Interviewer: The target is a DUF3710 domain-containing protein from Streptomyces.

Target sequence: MSSGAARRLLPAQPPAQVGKASASQELPAIDLGGLRIPAGTDFTLHAVRSEGRVCGVTVVRGSTALQLQAFHAIPGRNWDVIRGELYGKMMRGGGSAKEWSGPAGVEIRANVPTTRPDGSTKVMQVRFLGHDGPDWLLRGVVTGAGAAPESADQWAYRLFASTVVVPSFSPRENGVAIALSIPDAAGR

Starting minibinder: MDDLRERLALLFYLFFLFPSGKPDPNDPEYNKKMFRRIYDGMKIYEKNGKFTIKVDGIELEEIKI

The two are predicted to dock like this:
């Protein structure tokens, strides 16, 4: 494992999303343990649960979805490295990808081939976002209308940039997803 | 088939893609095969107005806020 590269890649994005949490946000937020996201009225949330543990969340607004997941950092495997691995996996697995300098930093825009029930191929557009924190990585995956090649929709990027990672919510283990907690909905 | 089912299958597939530590696929059909496996294997449940989608031991569950 190589040493971590904490170099900031793009000056156009806020580099310190955790700083907002440290300064006590005045806006309402949804506390998901290892992540905090801004409250909103026009989206739905979907927990991703594996083996009883919540490890990611998908936020859906209209025809656009943003999947969020945070990981404890692996020394030497920052977003630059992971982005290169993603590119290669897409190209060797029958897809296509290119790097793009976007509102949340360098992203991967990919075409993922899928198979319809009738055997025909459909290509789906995806945008992969990433942000390196001090000891963590936030990953975002945009699908649907907001991932279309000509889309200028900023919603997913603003949500990604406003996400607060709370790495202390689960024990530090290199490369392990930072756990999430679902607010108790028993009163519903 | 429904556009929603395709979008959900893609989200599940992409959830496992990084940072999985899995070896690079050495198969130009990999994306299509994995998508089809997830698409065909997803089970969708509705209870009390909430949707849960399951495949390969992973669940996607609506959160009420």
């Amino acid at each position: 494992m190589s040493s971590g590269a904490a170099r900031r890649l793009l000056p156009a994005q806020p580099p310190a999303q955790v700083g907002k949490a440290s300064a006590s946000q005045e806006l309402p937020a949804i506390d998901l343990g290892g992540l905090r996201i801004p409250a909103g009225t026009d989206f739905t949330l979907h927990a991703v649960r594996s083996e009883g543990r919540v490890c990611g969340v998908t936020v859906v607004r209209g025809s656009t979805a943003l999947q969020l997941q945070a990981f404890h950092a692996i020394p030497g495997r920052n977003w630059d490295v992971i982005r290169g691995e993603l590119y290669g996996k897409m190209m060797r697995g029958g897809g296509s990808a290119k790097e793009w300098s976007g509102p949340a930093g360098v992203e991967i825009r990919a075409n993922v081939p899928t198979t319809r029930p009738d055997g025909s191929t459909k290509v789906m557009q995806v945008r992969f976002l990433g942000h390196d924190g001090p000891d963590w990585l936030l990953r975002g995956v945009v699908t649907g209308a907001g991932a279309a090649p000509e889309s200028a929709d900023q919603w997913a990027y603003r949500l990604f940039a406003s996400t607060v990672v709370v790495p202390s919510f689960s024990p530090r283990e290199n490369g392990v997803a930072i756990a999430l907690s679902i607010p108790d909905a028993a009163g519903r | 088939m429904d556009d929603l089912r395709e979008r959900l299958a893609l989200l599940f597939y992409l959830f496992f893609l990084f940072p999985s530590g899995k070896p690079d696929p050495n198969d130009p059909e990999y994306n299509k095969k994995m998508f089809r496996r997830i698409y065909d294997g997803m089970k969708i449940y509705e209870k009390n107005g909430k949707f849960t989608i399951k495949v390969d031991g992973i669940e996607l569950e609506e959160i009420k806020i």

Designer: All structures and binding effects here are predictions, not measurements, and may be mistaken.

Interviewer: What does P28A/L60F do to the binder?

Designer: It is predicted to bind more weakly, so the starting design stays. Originally, binder P28 hydrogen-bonds to target G94 through the backbone, and binder L60 rests against target H46. The variant has no reliable pose to explain the loss.

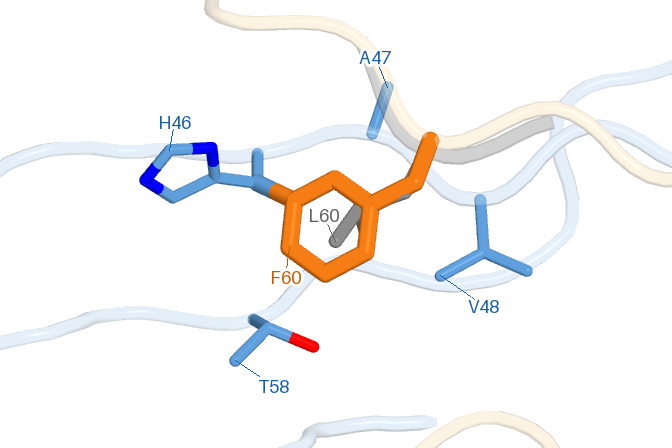
L60F near target H46, V48 and T58, with the old side chain gray, the new one orange and target residues blue. The close-ups each come from a single predicted structure, whose polar contacts are dashed; a bond that most other predictions lack is treated as absent in the text.

Interviewer: And E6D/N26D/R36A?

Designer: That is expected to help, and becomes the best design so far. The binder's shorter D6 keeps the salt bridge to target K122 and adds one to R116, while A36 gives up a hydrogen bond to that arginine's backbone. Removing a positive charge near this basic patch may also contribute. Binder position 26 makes no steady contact in this comparison.

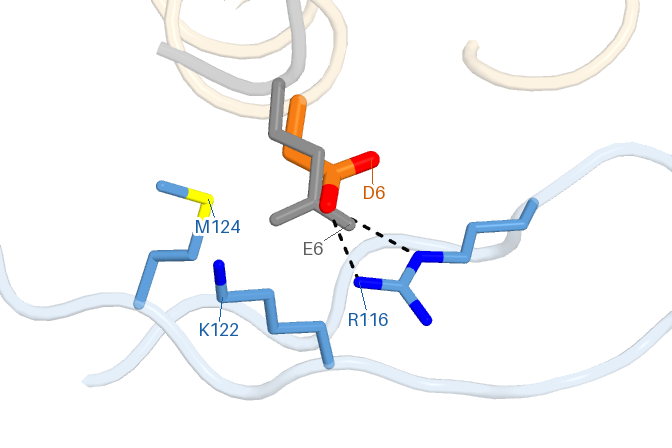
E6D beside target R116, K122 and M124.

Interviewer: Building on that, how does F35H/I58K fare?

Designer: Predicted binding is far weaker. Binder F35 had covered target V112, T114 and T115, and binder I58 met target S50. More polar replacements may spoil that packing, but the variant cannot be placed confidently.

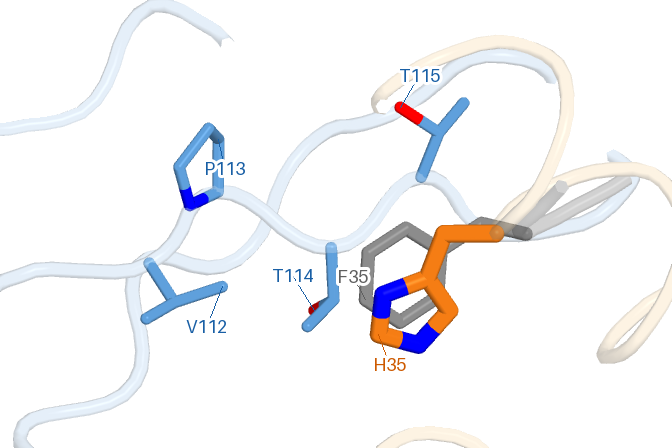
F35H near target V112, T114 and T115.

Interviewer: What about L10I/F15R/L60I?

Designer: These are expected to hurt. Binder I10 loses target V126 and T143, R15 abandons phenylalanine's contacts with target V48, C55 and Q69, and I60 loses target H46. Thinner hydrophobic packing is a plausible cause.

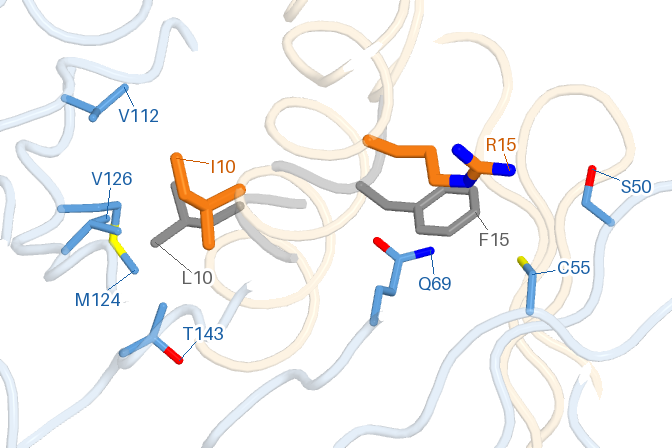
L10I/F15R with target C55, Q69, V126 and T143.

Interviewer: And D6E/K22Y/I65Y?

Designer: The variant is predicted to bind much more weakly. Binder Y65 gains contacts with target A39, G40 and F43, but E6 loses target M124, and Y22 finds no steady partner. Extra contacts at the tail evidently guarantee nothing.

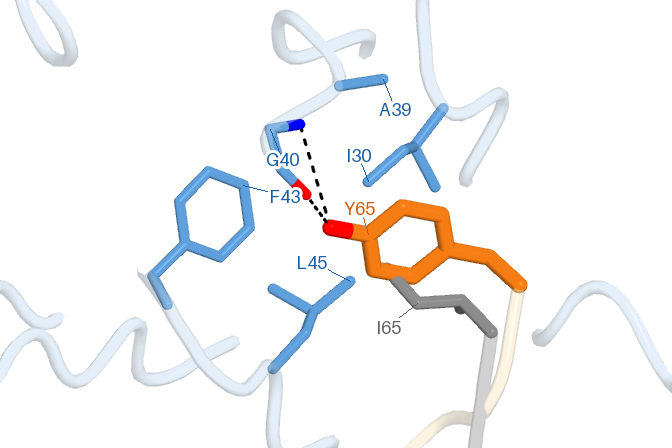
I65Y among target I30, A39, G40, F43 and L45.

Interviewer: What happens with L14F/N31D/K32E?

Designer: It is expected to hurt badly. Binder F14 retains leucine's hydrophobic partners, but D31 loses the hydrogen bond to target G93, and E32 leaves target T115. The second helix may lose its hold.

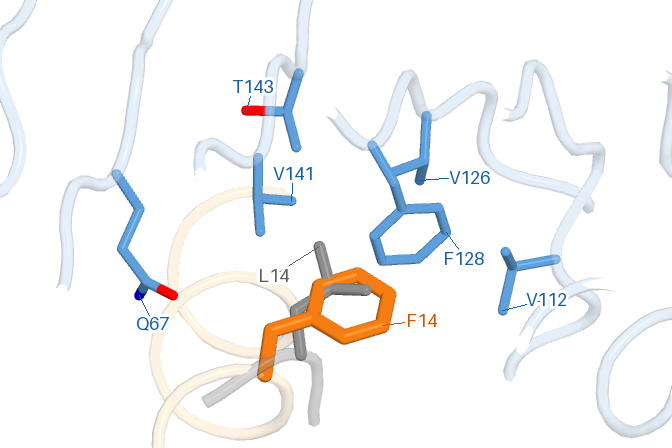
L14F beside target V126, F128 and V141.

Interviewer: How about L10V/P19K?

Designer: Weaker binding is predicted. Binder L10 reached target V112, M124, V126 and T143, whereas the smaller valine reaches only M124. Binder K19 also loses proline's contact with target F71, so either mutation could contribute.

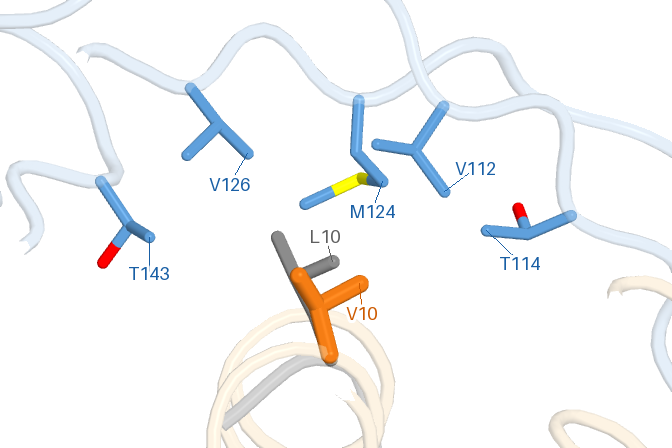
L10V near target V112, M124, V126 and T143.

Interviewer: And F35Y/I65L?

Designer: This variant is predicted to bind more tightly, and both mutations carry forward. Binder Y35 keeps an aromatic ring against target T114 and T115, and L65 stays against target I30. Binder A36 and D40 gain contact with target P117, which may outweigh packing lost elsewhere.

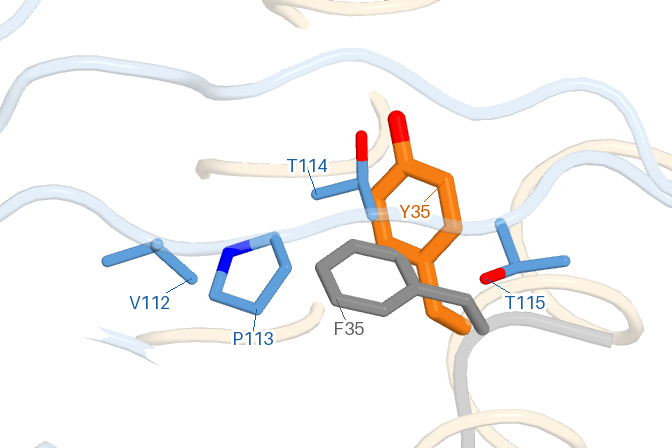
F35Y beside target V112, T114 and T115.

Interviewer: From there, what does L17F/L60K do?

Designer: It is expected to hurt considerably. Binder F17 trades a backbone hydrogen bond to target K89 for packing against K89 and M90. Binder K60 adds target T58 to its H46 contact, but partly burying a charge there may be costly.

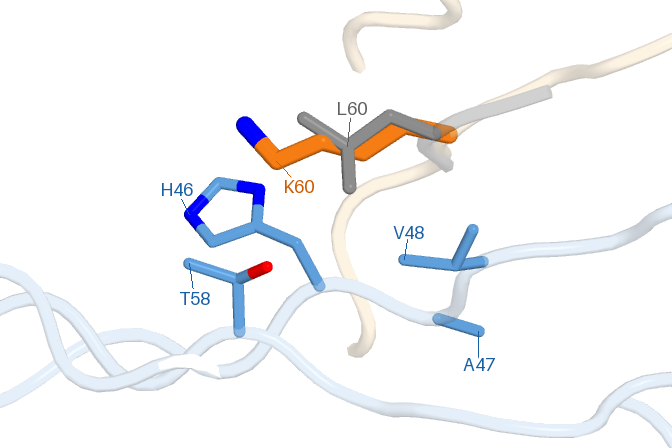
L60K near target H46, V48 and T58.

Interviewer: What about D6Y/K32Y?

Designer: Much weaker binding is predicted, with no dependable pose. Tyrosine cannot reproduce binder D6's salt bridges to target R116 and K122, a likely cost, though replacing binder K32 beside target T115 could matter too.

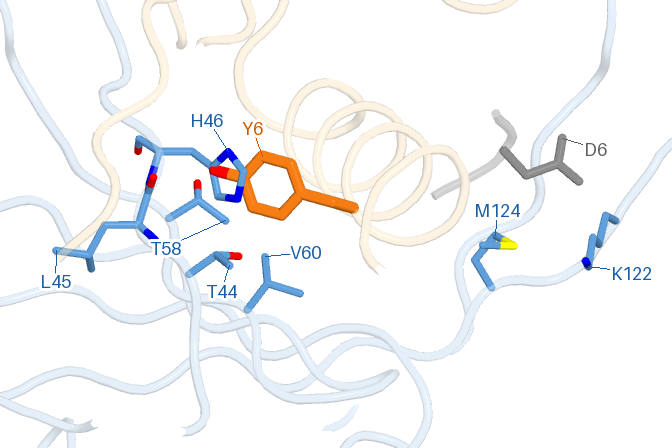
D6Y laid onto the earlier design's pose, with target H46, T58, K122 and M124.

Interviewer: And R7E/L10F?

Designer: Predicted binding is about the same, so neither is kept. Binder F10 extends beyond target M124 and T143 to V112, T114 and V126, while binder position 7 stays peripheral. A salt bridge from binder D26 to target R92 disappears, perhaps offsetting the added packing.

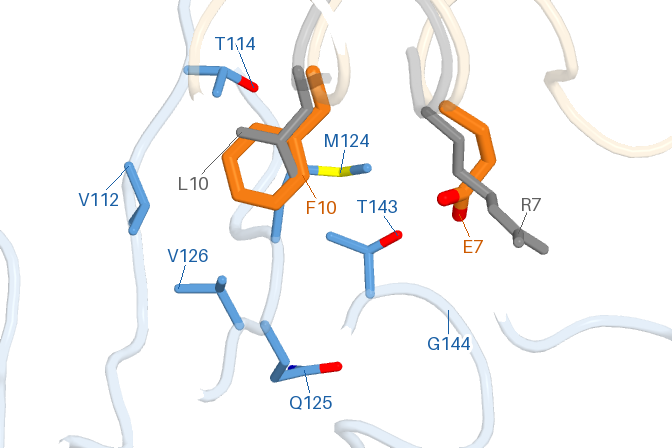
R7E/L10F with target V112, M124, V126 and G144.

Interviewer: How does K50E/E62A fare?

Designer: That pair is expected to hurt greatly. Binder E62 lay against target H46, which alanine only grazes, and binder D6 loses its bridge to target K122. Binder position 50 has no steady contact, so any effect there is probably indirect.

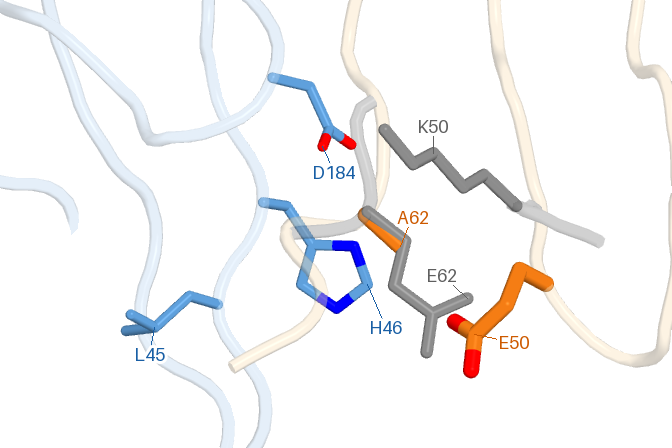
K50E/E62A with target L45, H46 and D184.

Interviewer: What comes of K22E/I58T?

Designer: Essentially no change is predicted, and the best design so far stands. Binder K22 only brushed target K89, and T58 loosens isoleucine's contact with target S50. Neither contact seems essential.

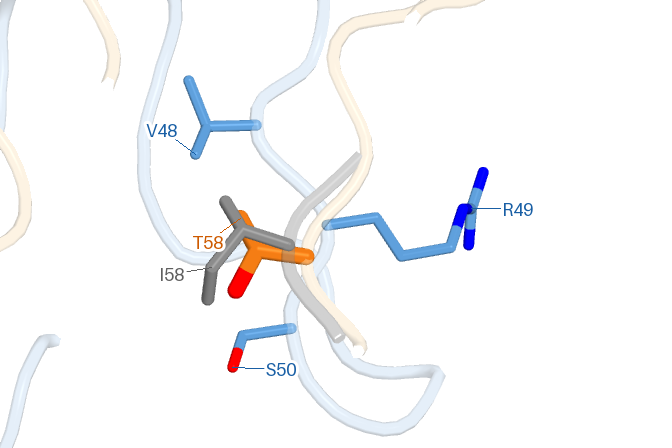
I58T beside target V48, R49 and S50.

Interviewer: And E59Q/E61I?

Designer: It is predicted to bind far more weakly. Binder E59 and E61 pair backbone to backbone with target R49 and A47, and E61 also forms a salt bridge with R49. Removing both acids may unsettle this pairing, although the new pose is too uncertain to tell.

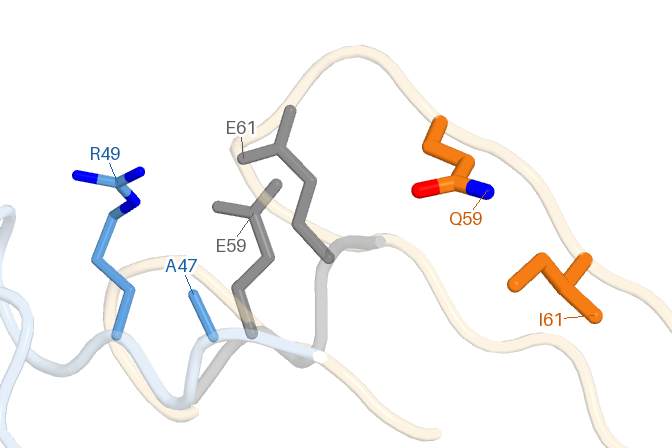
E59Q/E61I laid onto the earlier design's pose, beside target A47 and R49.

Interviewer: What about K22R/I63Y?

Designer: This round is expected to hurt severely. Binder I63 hydrogen-bonded to target L45's backbone and nestled against A47 and I182. Tyrosine keeps target A47 but bonds to R49 instead, and the pose shifts, suggesting the ring fits poorly. Binder R22 has no steady partner.

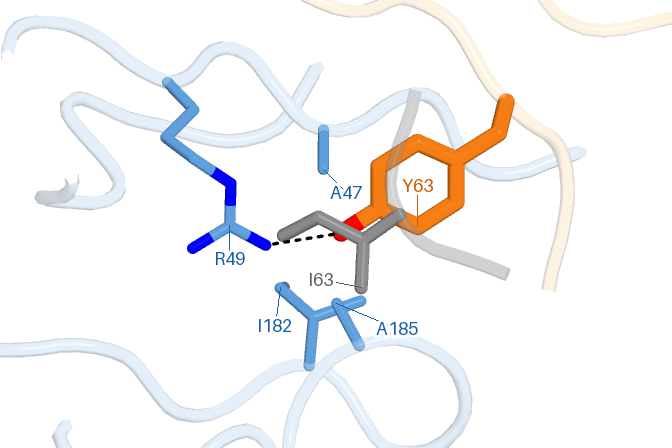
I63Y near target A47, R49 and I182, with the old binder laid onto the new pose.

Interviewer: And Y13F/F15T/G57P?

Designer: Binding is predicted to weaken sharply. Binder T15 swaps packing against target V48, C55 and Q69 for a hydrogen bond to Q67, probably a poor exchange for a large hydrophobic ring. Binder F13 makes no steady contact and P57 meets target E51, and either could share responsibility.

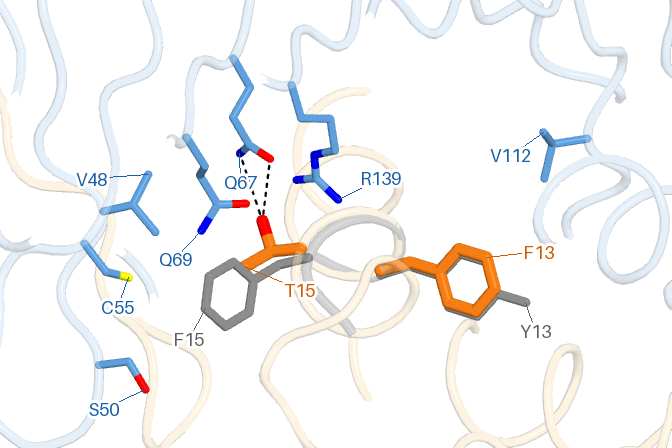
Y13F/F15T with target V48, C55, Q67, Q69 and V112.

Interviewer: What does F18L/P19K do?

Designer: Tighter binding is predicted, and both are kept. Where binder F18 touched target R139, L18 also reaches L86, K89 and F128, suggesting that flexible leucine fits better than a flat ring. Binder K19 again loses target F71. P19K also appeared in a losing round, so its own effect is unclear.

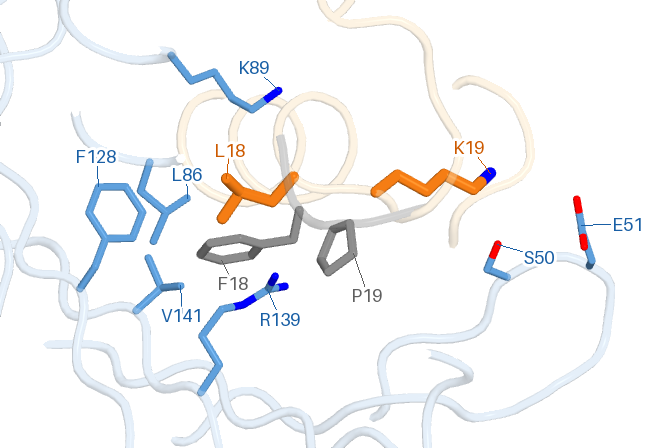
F18L/P19K with target S50, E51, L86, K89, F128 and R139.

Interviewer: And L11Y/L60F/L65V?

Designer: They are expected to hurt, and are dropped. Binder Y11 adds target A65, F60 moves from target V48 to H46 and T58, and V65 keeps target I30 and L45. These contacts do not clearly explain the decline.

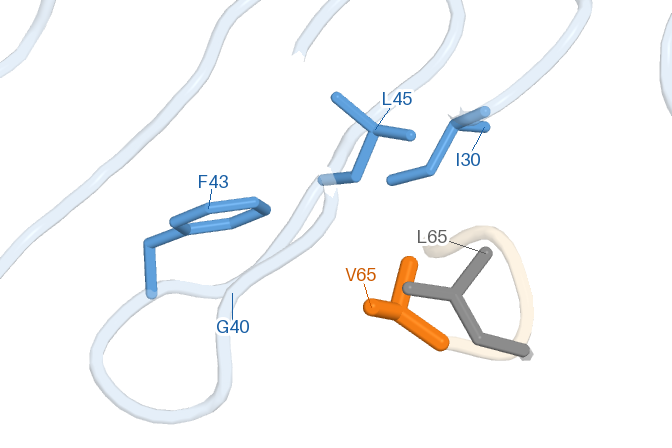
L65V near target I30, F43 and L45.

Interviewer: Which design comes out best overall?

Designer: The one carrying E6D/F18L/P19K/N26D/F35Y/R36A/I65L, predicted to bind far more tightly than the start, with a confidently modelled interface: MDDLRDRLALLFYLFFLLKSGKPDPDDPEYNKKMYARIYDGMKIYEKNGKFTIKVDGIELEEIKL

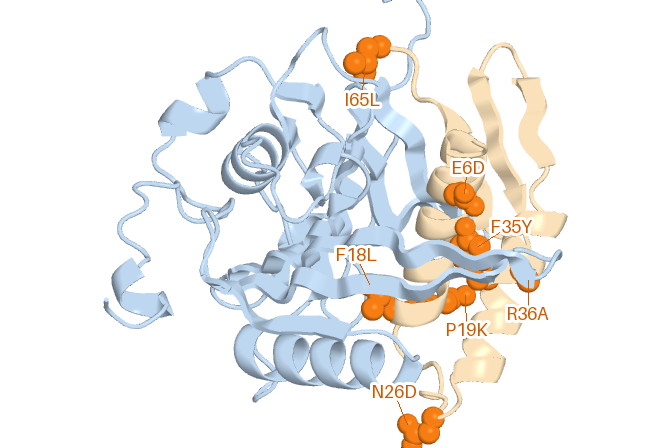
The final complex, with the target pale blue, the binder pale orange and side chains that differ from the start as orange spheres.

Interviewer: What does this target want from a binder?

Designer: Because the mutations come in groups, individual preferences are inferences. On the binder's first helix, the predictions favor aspartate at 6 facing target R116 and K122, leucine or perhaps phenylalanine at 10 against target M124, and leucine at 14 against target V126. They also favor phenylalanine at 15 over target V48 and C55, and leucine at 18 near target L86 and F128. On the second helix, tyrosine at 35 suits target T114 and T115.

Along the binder's last strand and tail, the predictions favor backbone pairing with target L45, A47 and R49, keeping binder glutamates at 59, 61 and 62 and aliphatic side chains at 60, 63 and 65. They disfavor designs with beta-branched residues at 10, polar ones at 15, replacements for leucine at 60, or tyrosine at 6, 63 or 65.